The target was a fungal protein containing a cytochrome b5 heme-binding domain, and the binder was a 121-residue nanobody.

Target sequence: MVPPTTTKPPPKPSAKRGKVMLAPGHGPLDWANLKKSGQDLRGVDTLLRVTPSMLKEHRTRDDAWSAFNGKVYNVTSYLPYHPGGEKELMRVAGRDGSKLFALTHAWVNLDYMLDACLIGFLVPEP

Starting nanobody: QVQLVESGGGSVQAGGSLRLSCAASGVIYNINIMGWFRQAPGKQREFVAAIDLISGSTYYADSVKGRFTITRDNAKNTMYLQMDSLKPEDTAVYYCNALSYDGDDYTRDYWGQGTQVTVSS

Here is the predicted structure of the unmutated complex.
């Protein structure tokens, strides 16, 4: 049985911010299946040298990049599958997320989960 | 502050092999990523291969997958590119690159001087 892709909009953010309800069909198995499907999750033909200025141009929900420990990922397709919710991940869209999330165990797993989304490496402005 | 010295370039017949080396010296404890780029005459510099020095993960351009292997020797602070099944289109100047990342949006970018690889038909 295939669950619906979405049944309700996400709830409004609350003062607590800790609880997020993911749409049906966006669990860990669904993400693993998407990664194996052969669908292009990167959107680039080669690994790029990404400057902070380039990174900042990719900060919207439909076009989101983020950097973790010097590696840059296209996180757009992952947003609906992120266990902490889209809003938490979007806080680092278009910027280096390493320092903000260095102390959370949830972000340690992100490098493993994003292997199919790698688009390049963070480099200094020319 | 970081010096990168390439070696191992040269001329080889198509189908042959070469092994490039890149030795890093200086203040190297913050280097996180090392890699190889190449530039043929009249073309833009292009990515070839990289290795994440923390995780050991390796990455390759599609044009070299299965033919080139990047490795490192931690004891010598040296990175290698084994290039097998060489083709004339692999002819280029090969540059070693290192990225130092400190976690505060400060990345340092270091380049070697390049080594010529020529593959004849």
């Amino acid at each position: 049985m295939v669950p619906p892709t979405t049944t309700k909009p996400p709830p409004k953010p609350s003062a607590k911010r800790g609880k997020v309800m993911l749409a049906p069909g966006h669990g860990p198995l669904d993400w693993a299946n998407l990664k194996k499907s052969g669908q292009d999750l990167r959107g680039v033909d080669t690994l790029l040298r990404v400057t902070p200025s380039m990174l900042k141009e990719h900060r919207t929900r439909d076009d989101a990049w983020s950097a973790f420990n010097g590696k840059v990922y296209n996180v757009t397709s992952y947003l609906p599958y992120h266990p902490g919710g889209e809003k938490e991940l979007m806080r680092v869209a278009g910027r280096d997320g390493s320092k903000l999330f260095a102390l959370t165990h949830a972000w340690v797993n992100l490098d493993y989960m994003l292997d199919a989304c790698l688009i390049g490496f963070l480099v200094p402005e020319p | 502050q970081v010096q990168l010295v390439e070696s191992g370039g040269g001329s080889v017949q198509a189908g042959g092999s070469l092994r490039l080396s890149c030795a890093a010296s200086g203040v190297i404890y913050n280097i996180n990523i090392m890699g190889w780029f190449r530039q043929a005459p009249g073309k833009q510099r292009e990515f070839v291969a990289a290795i994440d020095l923390i995780s050991g993960s390796t990455y390759y351009a599609d044009s070299v997958k299965g033919r080139f292997t990047i490795t490192r020797d931690n004891a010598k602070n040296t990175m290698y590119l084994q290039m097998d099944s060489l083709k004339p289109e692999d002819t280029a100047v090969y540059y070693c690159n290192a990225l130092s990342y400190d976690g505060d949006d400060y990345t340092r970018d270091y380049w070697g001087q390049g080594t010529q690889v020529t593959v004849s038909s």

Residues are numbered sequentially along each chain, not by an antibody scheme. The target site comprised strand residues Arg49, Lys71, Phe121 and Leu122, helical Pro52 and Asp111, and loop residues including Leu47, Asn69, Gly70, Leu118, Val123 and Pro124. All structures and binding outcomes described here were computed, not measured. Each variant was built on, and compared with, the best design so far, termed the incumbent.

## Variant 1: Asp105Gly and Asp109Glu

Both substitutions lay in the binder's CDR3. Asp105 sat near the target's like-charged Asp96, while Asp109 formed a salt bridge with target Arg49 and touched Pro124. With both swapped in, the nanobody ended up a stronger predicted binder and became the incumbent.

Glu109 kept both contacts, and Gly105 only grazed Asp96. Relief of charge repulsion or the longer reach of glutamate may have helped, but the two were not tested separately.

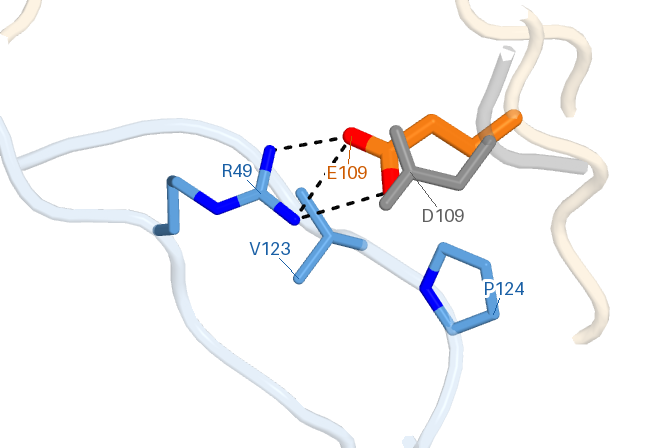
Asp109Glu beside target Arg49, Val123 and Pro124, with the old side chain gray, the new one orange and target residues blue. Throughout, dashed lines are the polar contacts of just the one model drawn; the description keeps to bonds found in a majority of the models.

## Variant 2: Tyr59Thr

In CDR2, Tyr59 lay against target Leu47, Leu118 and Phe121 and hydrogen-bonded to Lys71. The prediction was that Tyr59Thr weakened binding, so tyrosine stayed. Threonine reached only Leu118, and was probably too short to cover the hydrophobic patch spanned by the ring.

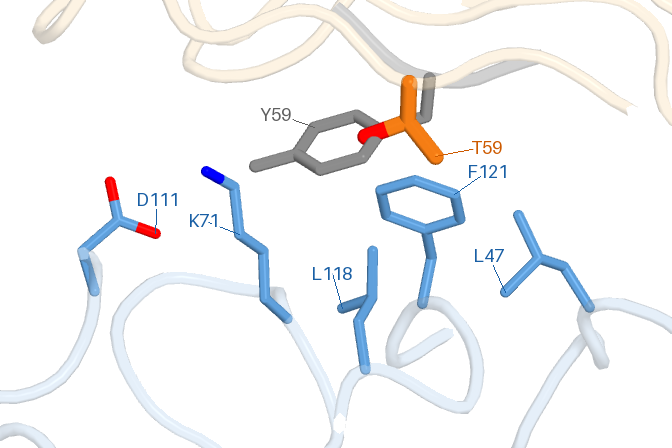
Tyr59Thr with target Leu47, Lys71, Leu118 and Phe121.

## Variant 3: Gly103Phe

Phenylalanine replaced CDR3 Gly103, which had made only glancing contact with target Lys99. The computed effect on binding was negative, and the substitution was dropped. The ring rested against target Lys99 and Ala102, so the contacts did not explain the loss. The loop may have needed glycine's backbone freedom.

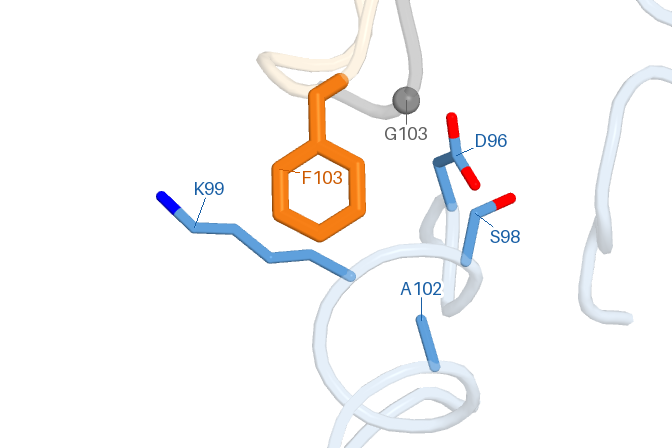
Gly103Phe with target Asp96, Ser98, Lys99 and Ala102.

## Variant 4: Tyr59Lys

Lysine replaced the CDR2 tyrosine that contacted target Leu47, Leu118, Phe121 and Lys71. In the model, this variant looked like a far worse binder than the incumbent and was discarded. It could not be placed reliably on the target. A likely reason was that it both uncovered the hydrophobic patch and brought a positive charge near Lys71.

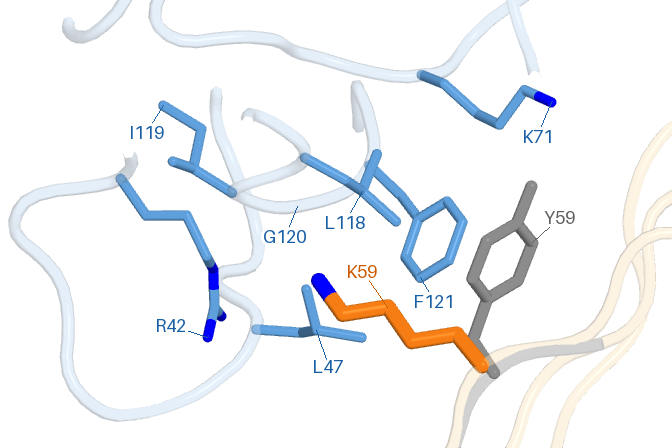
Tyr59Lys overlaid on the earlier design's pose, with target Leu47, Lys71, Leu118 and Phe121.

## Variant 5: Ser55Tyr

Ser55 in CDR2 formed a hydrogen bond with target Asp111. With Ser55Tyr, the nanobody was expected to bind about as tightly, and the incumbent was retained. Tyrosine leaned against Asp111 without the hydrogen bond, suggesting an even trade of polar bonding for surface contact.

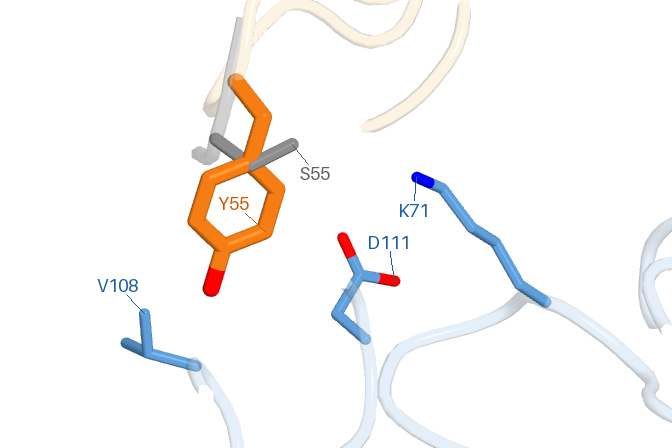
Ser55Tyr with target Lys71, Val108 and Asp111.

## Variant 6: Tyr101Leu

Tyr101 in CDR3 nestled against target Asn69, Gly70 and Leu122. For Tyr101Leu, the computed call was weakened binding relative to the incumbent, which was kept. Leucine touched only Asn69. Its shorter, branched side chain apparently could not fill the space occupied by the flat ring.

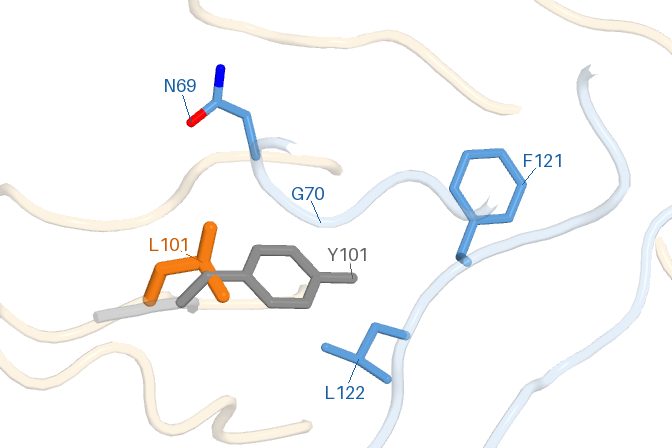
Tyr101Leu with target Asn69, Gly70, Phe121 and Leu122.

## Variant 7: Asp52Gln

Asp52 in CDR2 formed a salt bridge with target Lys71 but also lay near the target's acidic Asp111. Swapping in glutamine gave a far weaker predicted binder, which was not kept. No dependable binding geometry emerged. Attraction to Lys71 seemed to matter more than any repulsion from Asp111, although the extra length of glutamine may also have hurt.

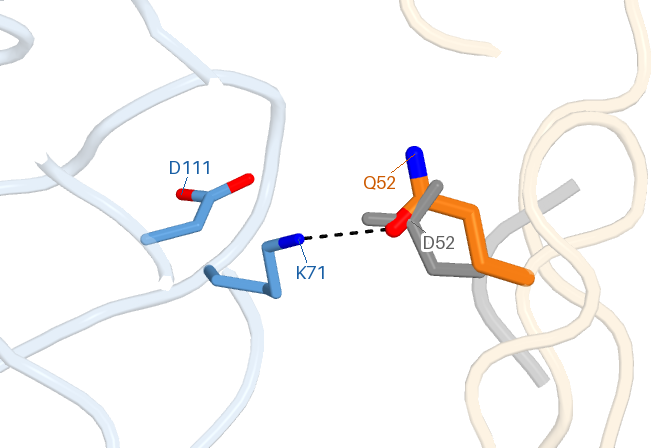
Asp52Gln with target Lys71 and Asp111.

## Variant 8: Asp52Ile

Isoleucine put a hydrophobic side chain in place of the same aspartate, the partner of target Lys71. The expectation from modelling was that this greatly weakened binding, and aspartate remained. The complex was too uncertain to assign contacts. Isoleucine offered neither a charge nor a hydrogen-bond acceptor, and presumably left the lysine unpaired.

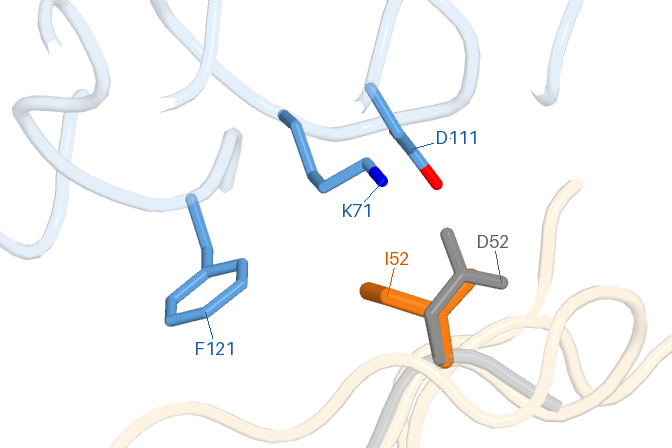
Asp52Ile overlaid on the earlier design's pose, with target Lys71, Asp111 and Phe121.

## Variant 9: Glu109Tyr

Tyrosine replaced CDR3 Glu109, which paired with target Arg49 and touched Pro124. The predicted effect on binding was strongly negative, and the incumbent stood. The nanobody had no well-defined position on the target. Aromatic rings can stack against arginine or proline, but that evidently did not make up for the salt bridge here.

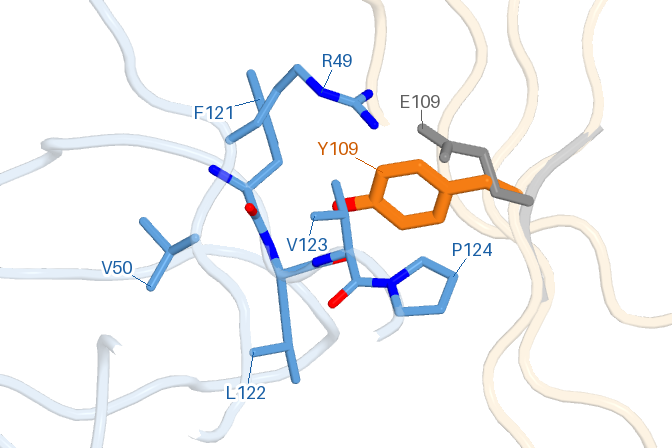
Glu109Tyr overlaid on the earlier design's pose, with target Arg49, Val123 and Pro124.

## Variant 10: Tyr101Trp

Tryptophan enlarged the CDR3 ring that met target Asn69, Gly70 and Leu122. As modelled, the variant looked like a much poorer binder than the incumbent and was set aside.

Trp101 still touched Asn69 and Gly70 but lost Leu122, and the nanobody shifted on the target. Binder Tyr59 lost its hydrogen bond to Lys71, and binder Thr107 its contact with Pro124. The bulkier ring may have fitted poorly enough to disturb other parts of the interface.

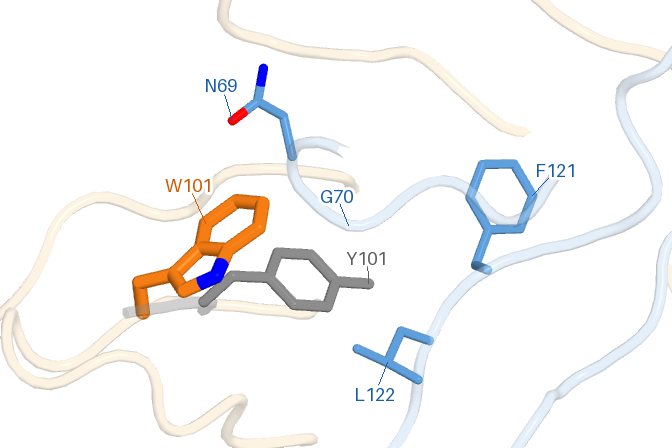
Tyr101Trp with target Asn69, Gly70, Phe121 and Leu122.

## Variant 11: Thr107Ile

Thr107 in CDR3 rested on target Leu122 and Pro124. With Thr107Ile, the nanobody was expected to bind far more tightly, and this variant became the incumbent.

Isoleucine kept both contacts and added target Pro52 and Val123. It branches like threonine but is larger and lacks the hydroxyl, which probably suited this nonpolar surface. The predicted gain came despite loss of the hydrogen bond between binder Tyr59 and target Lys71, suggesting that this bond was dispensable.

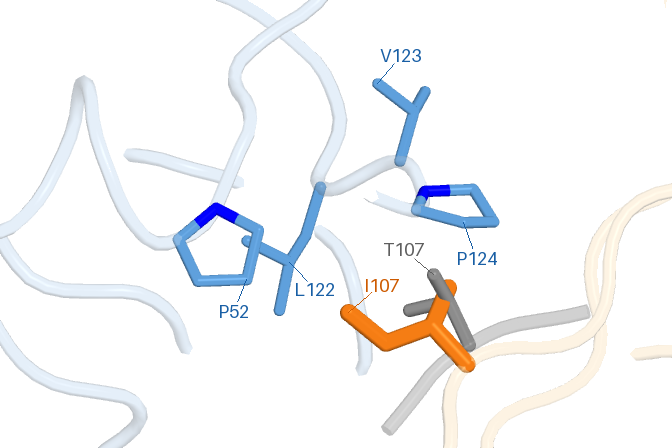
Thr107Ile with target Pro52, Leu122, Val123 and Pro124.

## Variant 12: Asp52Gly

Glycine removed the side chain of binder Asp52, which still paired with target Lys71 near Asp111. The computed call was greatly weakened binding, leaving the incumbent unchanged. No trustworthy complex was obtained. Because glycine adds no bulk, the result pointed to the missing salt bridge, rather than crowding, as the shared problem at this position.

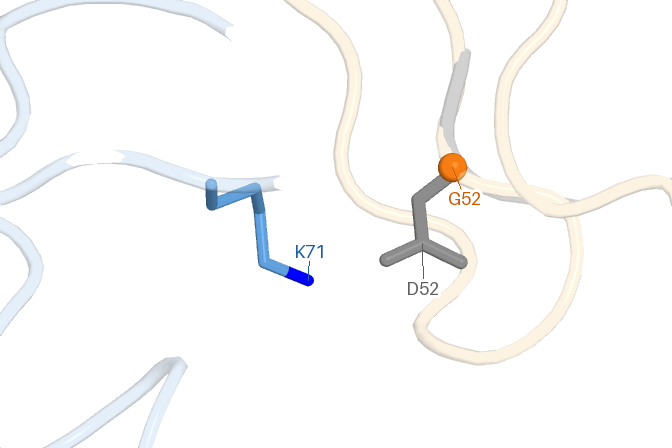
Asp52Gly overlaid on the earlier design's pose, with target Lys71.

## Variant 13: Tyr59Asp and Glu109Ile

Binder Tyr59 covered target Leu47, Leu118 and Phe121, while binder Glu109 engaged Arg49 and Pro124. With aspartate and isoleucine swapped in, respectively, the nanobody ended up a far weaker predicted binder, and neither was kept.

Its placement on the target was unresolved. The pair put a charge at a hydrophobic patch and removed the partner of Arg49. Either could have been costly, and their contributions could not be separated.

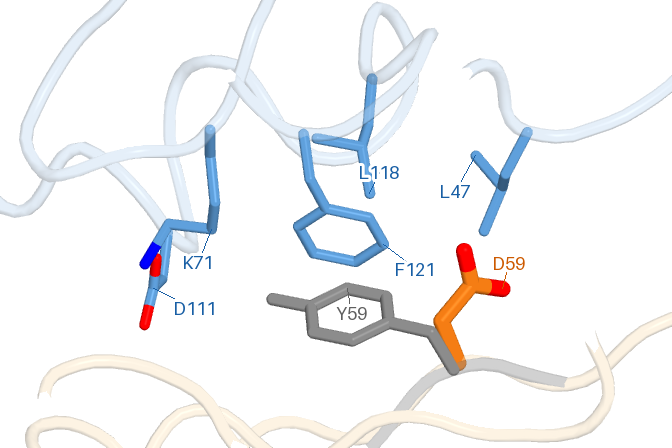
Tyr59Asp overlaid on the earlier design's pose, with target Leu47, Lys71, Leu118 and Phe121.

## Variant 14: Tyr101Trp

This substitution was repeated on the incumbent carrying Ile107. Here binder Tyr101 touched target Asn69, Gly70 and Leu122 and hydrogen-bonded to the backbone of the latter two. The prediction was that tryptophan greatly weakened binding, so tyrosine was retained.

Trp101 lay against Gly70 and Leu122 but lost Asn69 and the backbone bonds. Target Lys71 gained packing from binder Asp52 and a hydrogen bond from binder Tyr59, which did not compensate. Together with the leucine result, this suggested that the site suited tyrosine's size and possibly its hydroxyl.

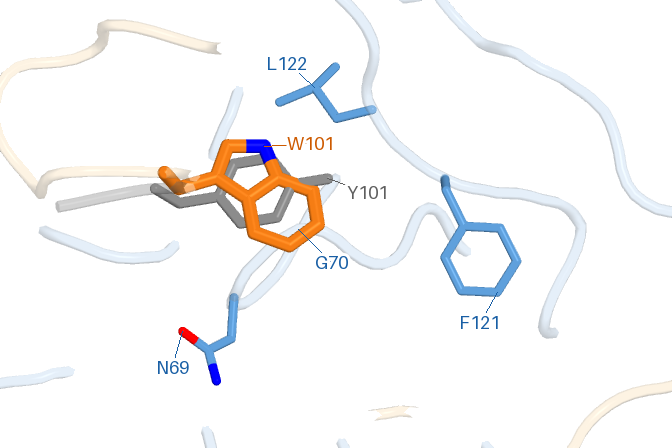
Tyr101Trp beside target Asn69, Gly70, Phe121 and Leu122.

## Variant 15: Asp52Arg

Arginine reversed the charge of binder Asp52, which bridged to target Lys71 and lay close to Asp111. The modelled effect on binding was strongly negative, and the substitution was rejected. No bound arrangement could be assigned with confidence. Any pairing with Asp111 was probably outweighed by losing the salt bridge and setting a large cation beside Lys71.

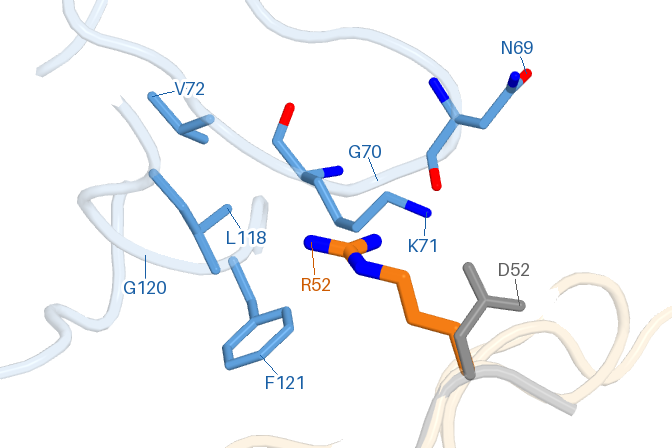
Asp52Arg overlaid on the earlier design's pose, with target Gly70, Lys71, Leu118 and Phe121.

## Final design and target preferences

The best design was variant 11, carrying Asp105Gly, Thr107Ile and Asp109Glu. It was predicted to bind far better than the starting nanobody, with a confidently modelled interface.

Final nanobody: QVQLVESGGGSVQAGGSLRLSCAASGVIYNINIMGWFRQAPGKQREFVAAIDLISGSTYYADSVKGRFTITRDNAKNTMYLQMDSLKPEDTAVYYCNALSYDGDGYIREYWGQGTQVTVSS

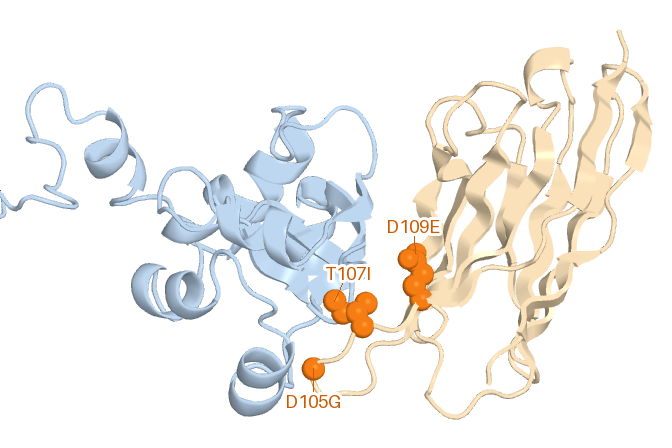
The final complex, with the target pale blue, the binder pale orange and side chains that differ from the start as orange spheres.

The predictions favored hydrophobic coverage of the target from Phe121 to Pro124, supported by salt bridges. On the binder, this meant tyrosine at 59 over target Leu47, Leu118 and Phe121, tyrosine at 101 against Asn69, Gly70 and Leu122, and isoleucine at 107 against Pro52 and Leu122 to Pro124. They also favored aspartate at 52 for target Lys71 and an acid at 109 for target Arg49. Binder Ile33, Phe37, Phe47, Ala50, Ser57 and Leu99 made further contacts but were never varied.

Binder position 55 tolerated serine or tyrosine, and glycine at 105 was tested only together with Glu109. The predictions argued against removing the acid at 52 or 109, placing a small or charged residue at 59, using leucine or tryptophan at 101, and replacing Gly103 with a bulky ring.